# Nanobody variants against a RelE/ParE family toxin

The binder covered a surface formed by the target's N-terminal strand and two neighbouring helices, where a patch of hydrophobic side chains was bordered by charged ones. The target was a type II toxin-antitoxin system RelE/ParE family toxin from Coriobacteriia, and the binder was a nanobody (VHH). All structures and outcomes here were computed predictions, untested by experiment.

Target sequence: MRSVEFRPRAAVDIEGIVVYLAYALKMPQAARRTAEELYAAIDRIADNPFSGRVLSDDGLGREYRRILVKRYWVYYSFTDEALAVWRVFHTTQNHDVYGFELLGE

Starting nanobody: QWQLVESGGGLVQAGGSLRLSCTASGFTFSKNPMAWYRQTAGNEREWVAFILSDGWAWYAKSVKGRFTISRDNAKNTVYLQMNSLKPEDTAVYYCATTDEKSTPDGKAHWGQGTPVTVSS

Residues were numbered sequentially along each chain, with no antibody scheme. Each design was made from the best one so far, the incumbent, and compared with it.

## CDR3 and the contacts along the first helix

Design 1 carried p.Pro104Lys in CDR3, and predicted affinity fell. Binder Pro104 had rested against target Glu101. A lysine might seem a natural partner for that acid, but the variant could not be placed reliably on the target, so no contacts explained the loss.

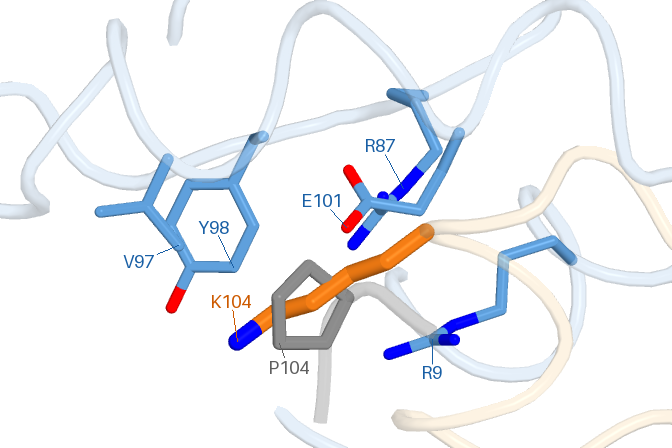
The p.Pro104Lys variant laid onto the earlier pose, with the old side chain gray, the new one orange and target residues, including Arg9, Arg87 and Glu101, blue. In every panel, a dashed line is a polar contact in that particular model; only those that persist from model to model count as bonds in the text.

Design 2 combined p.Leu52Ile in CDR2 with p.Ala108Leu in CDR3 and was inferior by the score. Binder Leu52 had touched target Glu15 and Val18, and binder Ala108 had touched target Pro8. Both positions stayed hydrophobic, so altered branching or added bulk may have mattered, but the binding geometry was uncertain and the edits could not be separated.

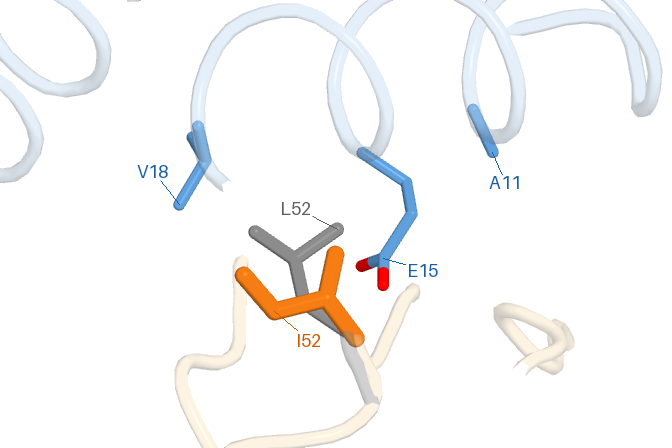
The p.Leu52Ile edit laid onto the earlier pose, beside target Ala11, Glu15 and Val18.

With p.Pro33Glu in CDR1 and p.Thr103Ala in CDR3, design 3 gave a predicted loss. Binder Pro33 had sat against target Ala11, Val12 and Glu15, whereas binder Thr103 had no consistent partner. No dependable complex emerged. An acid would plausibly be unwelcome beside two nonpolar residues and another acid, although neither edit was tested alone.

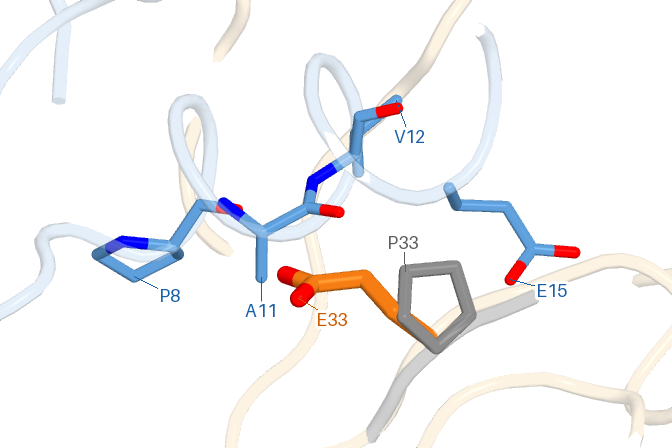
The p.Pro33Glu edit laid onto the earlier pose, near target Pro8, Ala11, Val12 and Glu15.

## CDR2 and the second helix

Design 4 introduced p.Trp56Met and p.Trp58Phe, and predicted affinity rose sharply. Binder Trp56 had contacted target Val18, Arg32 and Ala35, of which methionine kept only Arg32. Binder Trp58 had spanned target Phe6, Ile14, Ala35 and Tyr39, while phenylalanine lay along the second helix at Ala35, Glu36 and Tyr39. Elsewhere, binder Leu52 gained target Ile14, and binder Glu46 stopped packing against target Glu5.

The smaller side chains may have let CDR2 settle more comfortably against the helices, though neither could be credited individually. Both edits were carried forward.

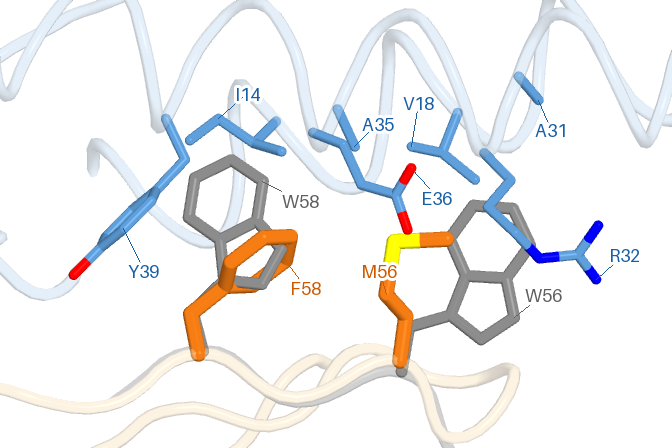
The p.Trp58Phe and p.Trp56Met edits with target Ile14, Val18, Arg32, Ala35, Glu36 and Tyr39.

## The three CDRs around the first helix

Design 5, p.Asp99Arg, was far inferior by the score. Binder Asp99 had made a backbone hydrogen bond to target Arg9. Putting a positive charge near that arginine could have caused repulsion or reshaped CDR3, but the modelled complex was too uncertain to tell.

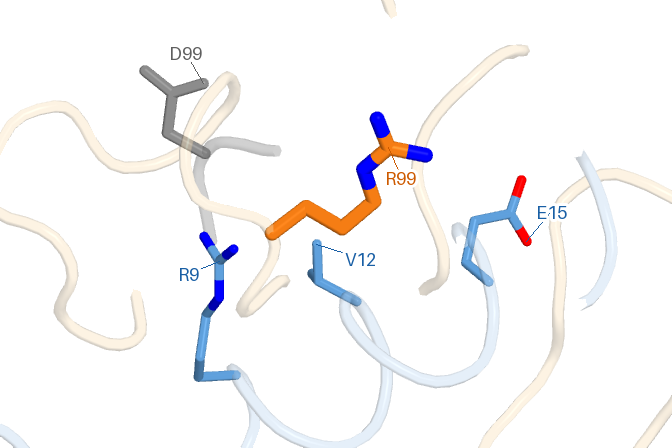
The p.Asp99Arg variant laid onto the earlier pose, with target Arg9, Val12 and Glu15.

The edits p.Leu52Phe and p.Pro104Thr in design 6 brought a large predicted loss. Binder Leu52 had fitted against target Ile14, Glu15 and Val18, and binder Pro104 had met target Leu102. The variant found no well-defined placement. A rigid ring might have crowded the helix, but this pair alone could not show which edit was responsible.

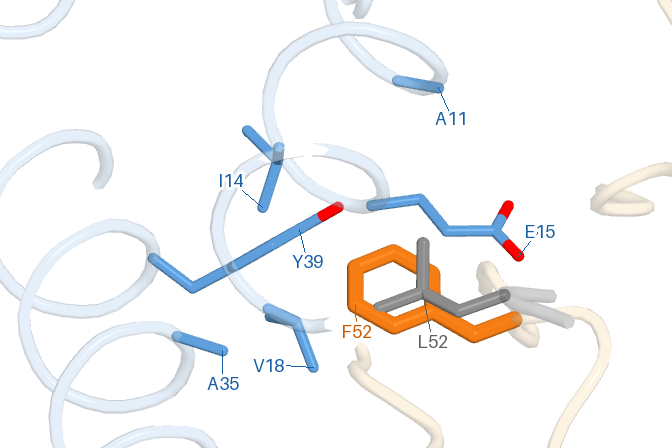
The p.Leu52Phe edit among target Ala11, Ile14, Glu15, Val18, Ala35 and Tyr39.

In design 7, p.Pro33Tyr made predicted affinity fall steeply. The binder's compact proline had lain close to target Ala11, Val12 and Glu15, and with tyrosine there was no trustworthy binding arrangement. The site probably lacked room for an aromatic ring.

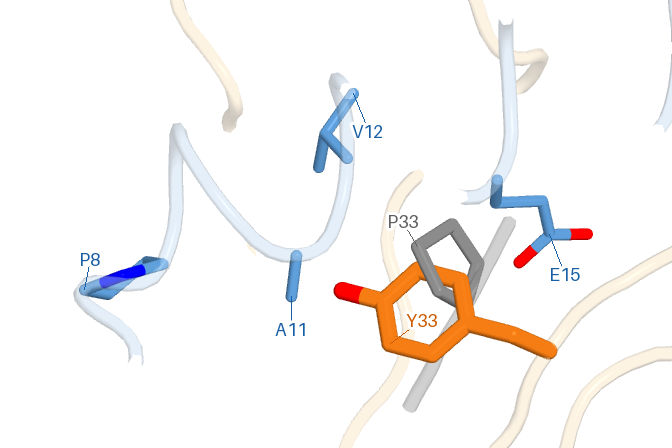
The p.Pro33Tyr edit facing target Pro8, Ala11, Val12 and Glu15.

Design 8 paired p.Pro33Val with p.Thr98Ala and was about level with the incumbent. Binder Val33 kept proline's contacts with target Ala11 and Val12 but lost Glu15. Binder Thr98 had touched target Pro8, Arg9 and Val12, while alanine reached only Pro8. These small nonpolar replacements were tolerated together, but the incumbent stayed.

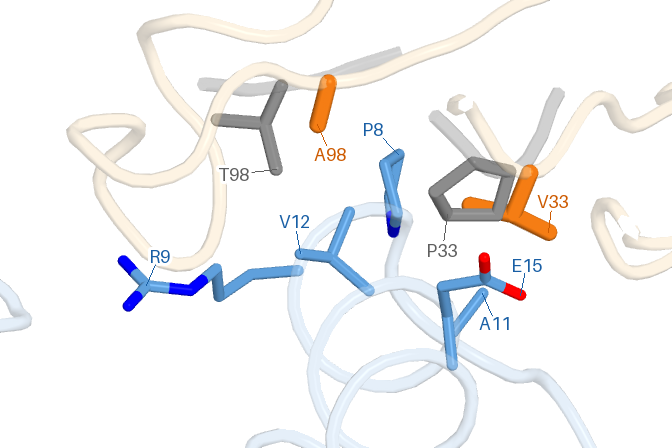
The p.Pro33Val and p.Thr98Ala edits with target Pro8, Arg9, Ala11, Val12 and Glu15.

Design 9 carried p.Thr98Ala alone and produced a predicted gain. Alanine again kept target Pro8 and gave up Arg9 and Val12, while binder Asp105 gained a contact with target Trp86. Removing a branched, partly polar side chain may have let CDR3 sit more favorably. The comparison with design 8 also suggested that valine at binder position 33 had cancelled this benefit. The edit was carried forward.

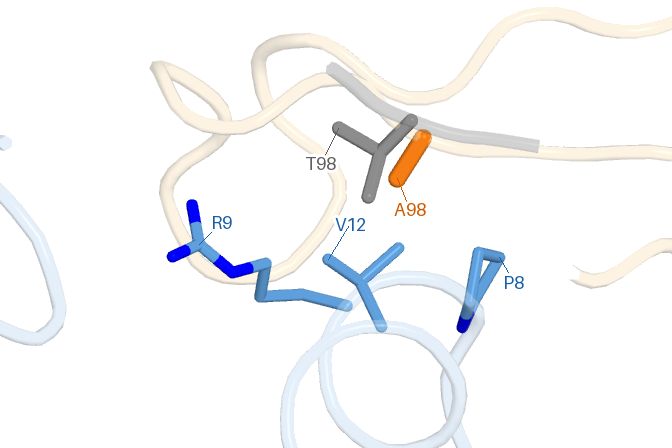
The p.Thr98Ala edit beside target Pro8, Arg9 and Val12.

## CDR3 at the start of the first helix

For design 10, p.Glu100Pro left predicted affinity essentially unchanged. Binder residue 100 exchanged a backbone hydrogen bond to target Arg9 for packing against target Val12. Binder Trp47 gained target Val4, while binder Pro104 and Asp105 left target Trp86. These changes appeared to balance, and the edit was not kept.

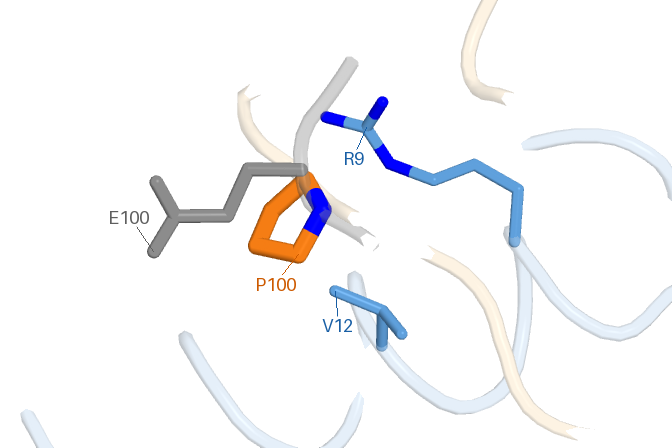
The p.Glu100Pro edit with target Arg9 and Val12.

Design 11 joined p.Glu100Asp to p.Ala108Phe and proved far inferior by the score. Binder Asp100 touched target Val12 in place of the backbone bond to target Arg9. Binder Phe108 reached target Phe6, Arg7 and Pro8, where alanine had met only Pro8. Meanwhile binder Pro33 lost target Ala11 and Val12, and binder Tyr37 lost target Pro8. The ring may have acted as a wedge that displaced established contacts, though the aspartate could also have contributed.

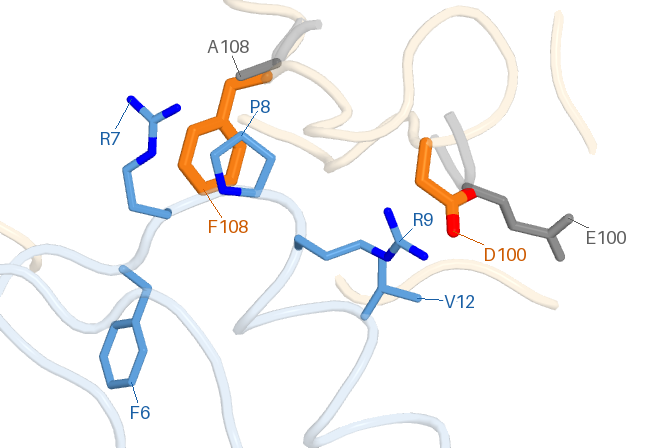
The p.Ala108Phe and p.Glu100Asp edits near target Phe6, Arg7, Pro8, Arg9 and Val12, with the old binder laid onto the new pose.

## CDR2 across the helix and strand

Design 12 contained p.Leu52Arg and p.Ser53His, and the predicted loss was large. Binder Arg52 formed a salt bridge with target Glu15 and still touched Val18, but lost leucine's contact with Ile14. Binder His53 retained serine's hydrogen bonding to target Glu15 and added packing there. Farther away, binder Trp47 lost its backbone hydrogen bond to target Glu5, and binder Phe58 lost target Ala35. The new charge pair apparently could not repay the disturbance that came with the two edits.

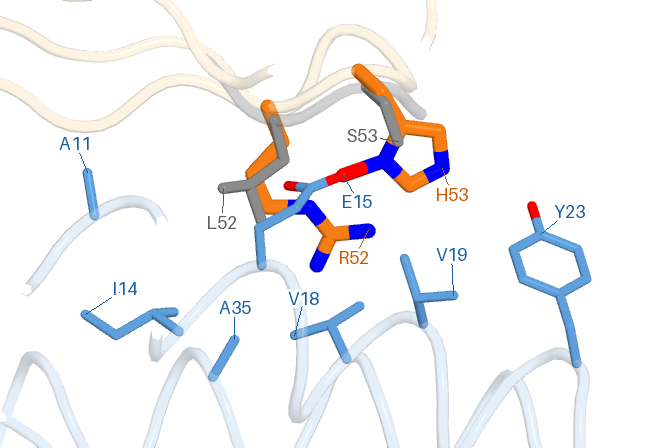
The p.Leu52Arg and p.Ser53His edits with target Ile14, Glu15, Val18, Val19 and Tyr23.

With p.Phe50Tyr, design 13 showed a steep fall in predicted affinity. Binder Phe50 had contacted target Phe6 and Ala11, but tyrosine kept only Phe6, and binder Asp105 parted from target Trp86. The sole chemical difference was a hydroxyl, which was probably hard to accommodate in a snug, nonpolar site.

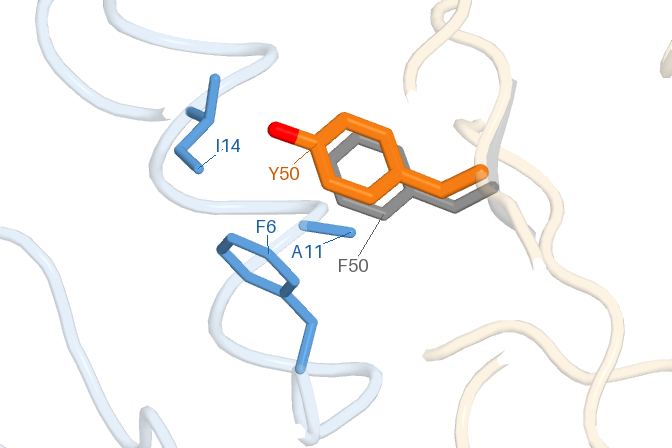
The p.Phe50Tyr edit next to target Phe6, Ala11 and Ile14.

## The CDR3 tip and the target's C-terminal tail

Design 14, p.Ser102Lys, was comparable to the incumbent by the score. Binder Ser102 had made a backbone hydrogen bond to target Arg9, whereas lysine only grazed target Arg9 and Glu101. Binder Lys101 took up a backbone bond to that arginine, which may have compensated, while binder Pro104 and Asp105 lost target Trp86. The edit was not retained.

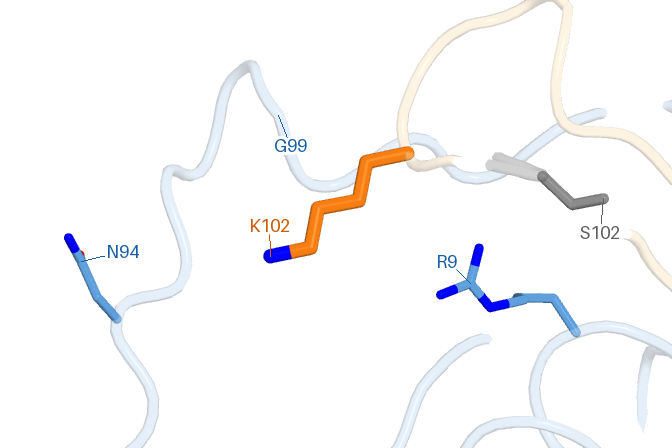
The p.Ser102Lys edit near target Arg9, Asn94 and Gly99, with the old binder laid onto the new pose.

In design 15, p.Pro104Thr gave neither a clear predicted gain nor a loss. Proline had leaned on target Trp86 and Leu102, while threonine touched and hydrogen-bonded to target Glu105. Binder Thr103 added a backbone hydrogen bond to target Arg87, and binder Asp105 met target Arg7 and bonded to the backbone of target Arg9. Despite these polar contacts, the incumbent stayed. Tolerance of this edit pointed to p.Leu52Phe as the likelier problem in design 6, although that design still had threonine at position 98.

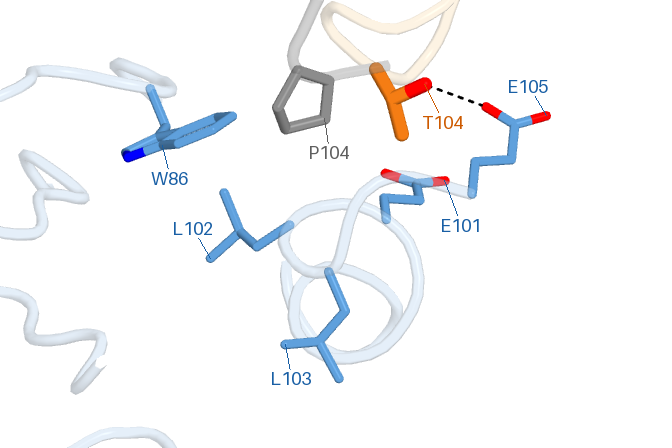
The p.Pro104Thr edit with target Trp86, Glu101, Leu102, Leu103 and Glu105.

Design 16 combined p.Lys101Ser and p.Thr103Pro, and predicted affinity held roughly steady. Binder Lys101 had brushed target Arg9 and binder Thr103 had touched target Gly104, but neither replacement had a stable partner. The backbone bonds from binder Glu100 and Ser102 to target Arg9 also disappeared, as did the contact of binder Pro104 with target Trp86, suggesting that these contributed little. Neither edit was kept.

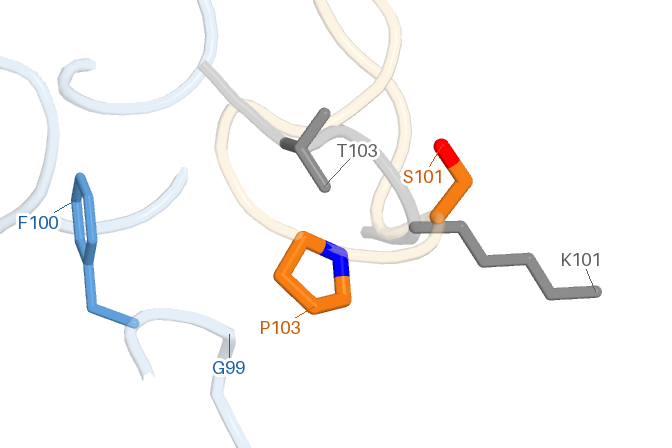
The p.Thr103Pro and p.Lys101Ser edits near target Gly99 and Phe100, with the old binder laid onto the new pose.

The edit p.Lys101Arg in design 17 made no appreciable difference by the score. Lysine's glancing contact with target Arg9 gave way to no lasting contact, as might be expected for a side chain facing mostly solvent. The incumbent remained.

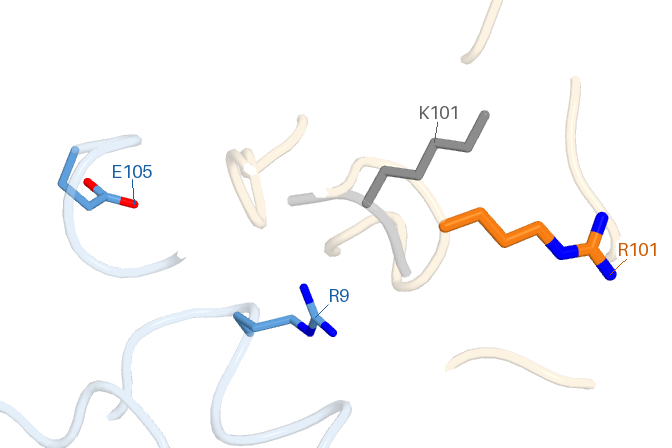
The p.Lys101Arg edit with target Arg9 and Glu105.

## CDR1 and CDR2 on the central patch

Design 18 carried p.Phe50Ile and suffered a large predicted loss. Isoleucine kept target Ala11 and reached Tyr39 but gave up Phe6. Binder Trp47 also lost its backbone hydrogen bond to target Glu5, and binder Leu52 lost target Glu15. Together with the tyrosine result, this suggested that the position needed both the flat shape and the nonpolar character of phenylalanine.

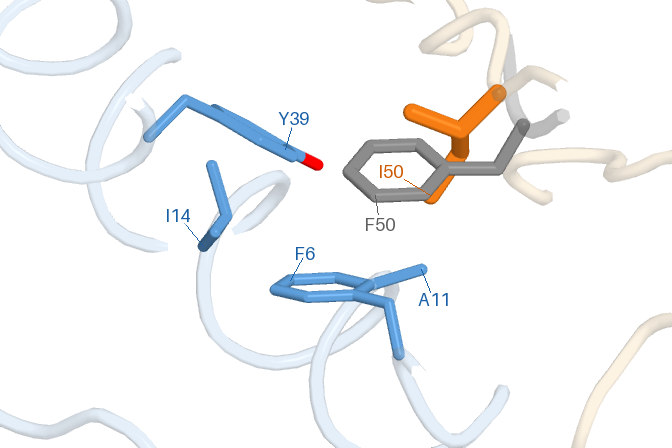
The p.Phe50Ile edit among target Phe6, Ala11, Ile14 and Tyr39.

Design 19, with p.Pro33Val and p.Ser53Tyr, was inferior by the score. Binder Val33 kept target Ala11 and Val12 and replaced its packing against Glu15 with a backbone hydrogen bond. Binder Tyr53 spread over target Glu15, Val19 and Tyr23, keeping the backbone bond to Glu15 but losing serine's side-chain bond. Either edit could have been costly, as designs 8 and 9 had already implied for the valine.

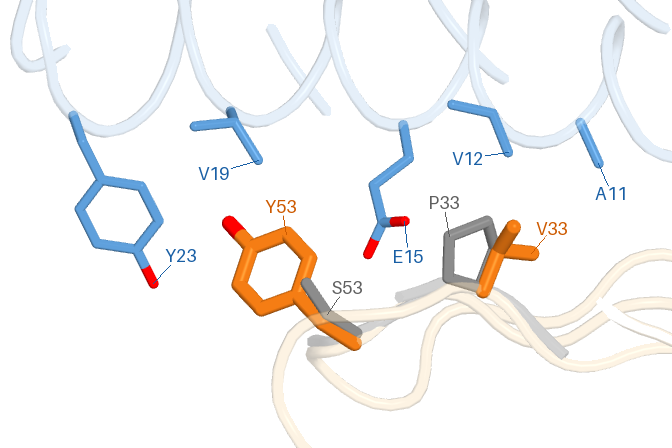
The p.Pro33Val and p.Ser53Tyr edits with target Ala11, Val12, Glu15, Val19 and Tyr23.

## The whole interface

The best overall was design 9, carrying p.Trp56Met, p.Trp58Phe and p.Thr98Ala. It was far superior to the start by the score, and its interface was predicted with confidence.

Final nanobody: QWQLVESGGGLVQAGGSLRLSCTASGFTFSKNPMAWYRQTAGNEREWVAFILSDGMAFYAKSVKGRFTISRDNAKNTVYLQMNSLKPEDTAVYYCATADEKSTPDGKAHWGQGTPVTVSS

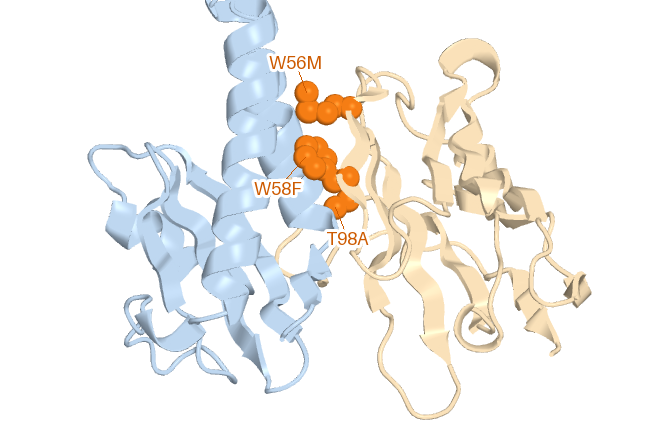
The final complex, with the target pale blue, the binder pale orange and the side chains that differed from the start as orange spheres.

The predictions favored a closely fitted nonpolar centre. It comprised binder Phe50 against target Phe6 and Ala11, binder Leu52 against target Ile14, Glu15 and Val18, and compact binder Pro33 against target Ala11, Val12 and Glu15. Beside them, the small polar Ser53 of the binder hydrogen-bonded to target Glu15. Binder Met56 and Phe58 were preferred as a pair over two tryptophans on the second helix, and alanine was preferred over threonine at binder position 98.

The framework supplied further contacts, which no edit tested. Binder Tyr37 and Trp47 hydrogen-bonded to the target strand, binder Trp110 lay against target Pro8, and binder Lys61 formed a salt bridge with target Asp43.

On the binder, the predictions disfavored tyrosine or isoleucine at 50, tyrosine at 33, arginine at 99 and lysine at 104. Designs that replaced Leu52 or Ser53, enlarged Ala108 or put an acid at 33 also lost ground, always alongside a second edit. Positions 100 to 104 otherwise accepted several changes without benefit. Overall, the predictions favored side chains sized to preserve the central packing over larger ones that reached for extra contacts.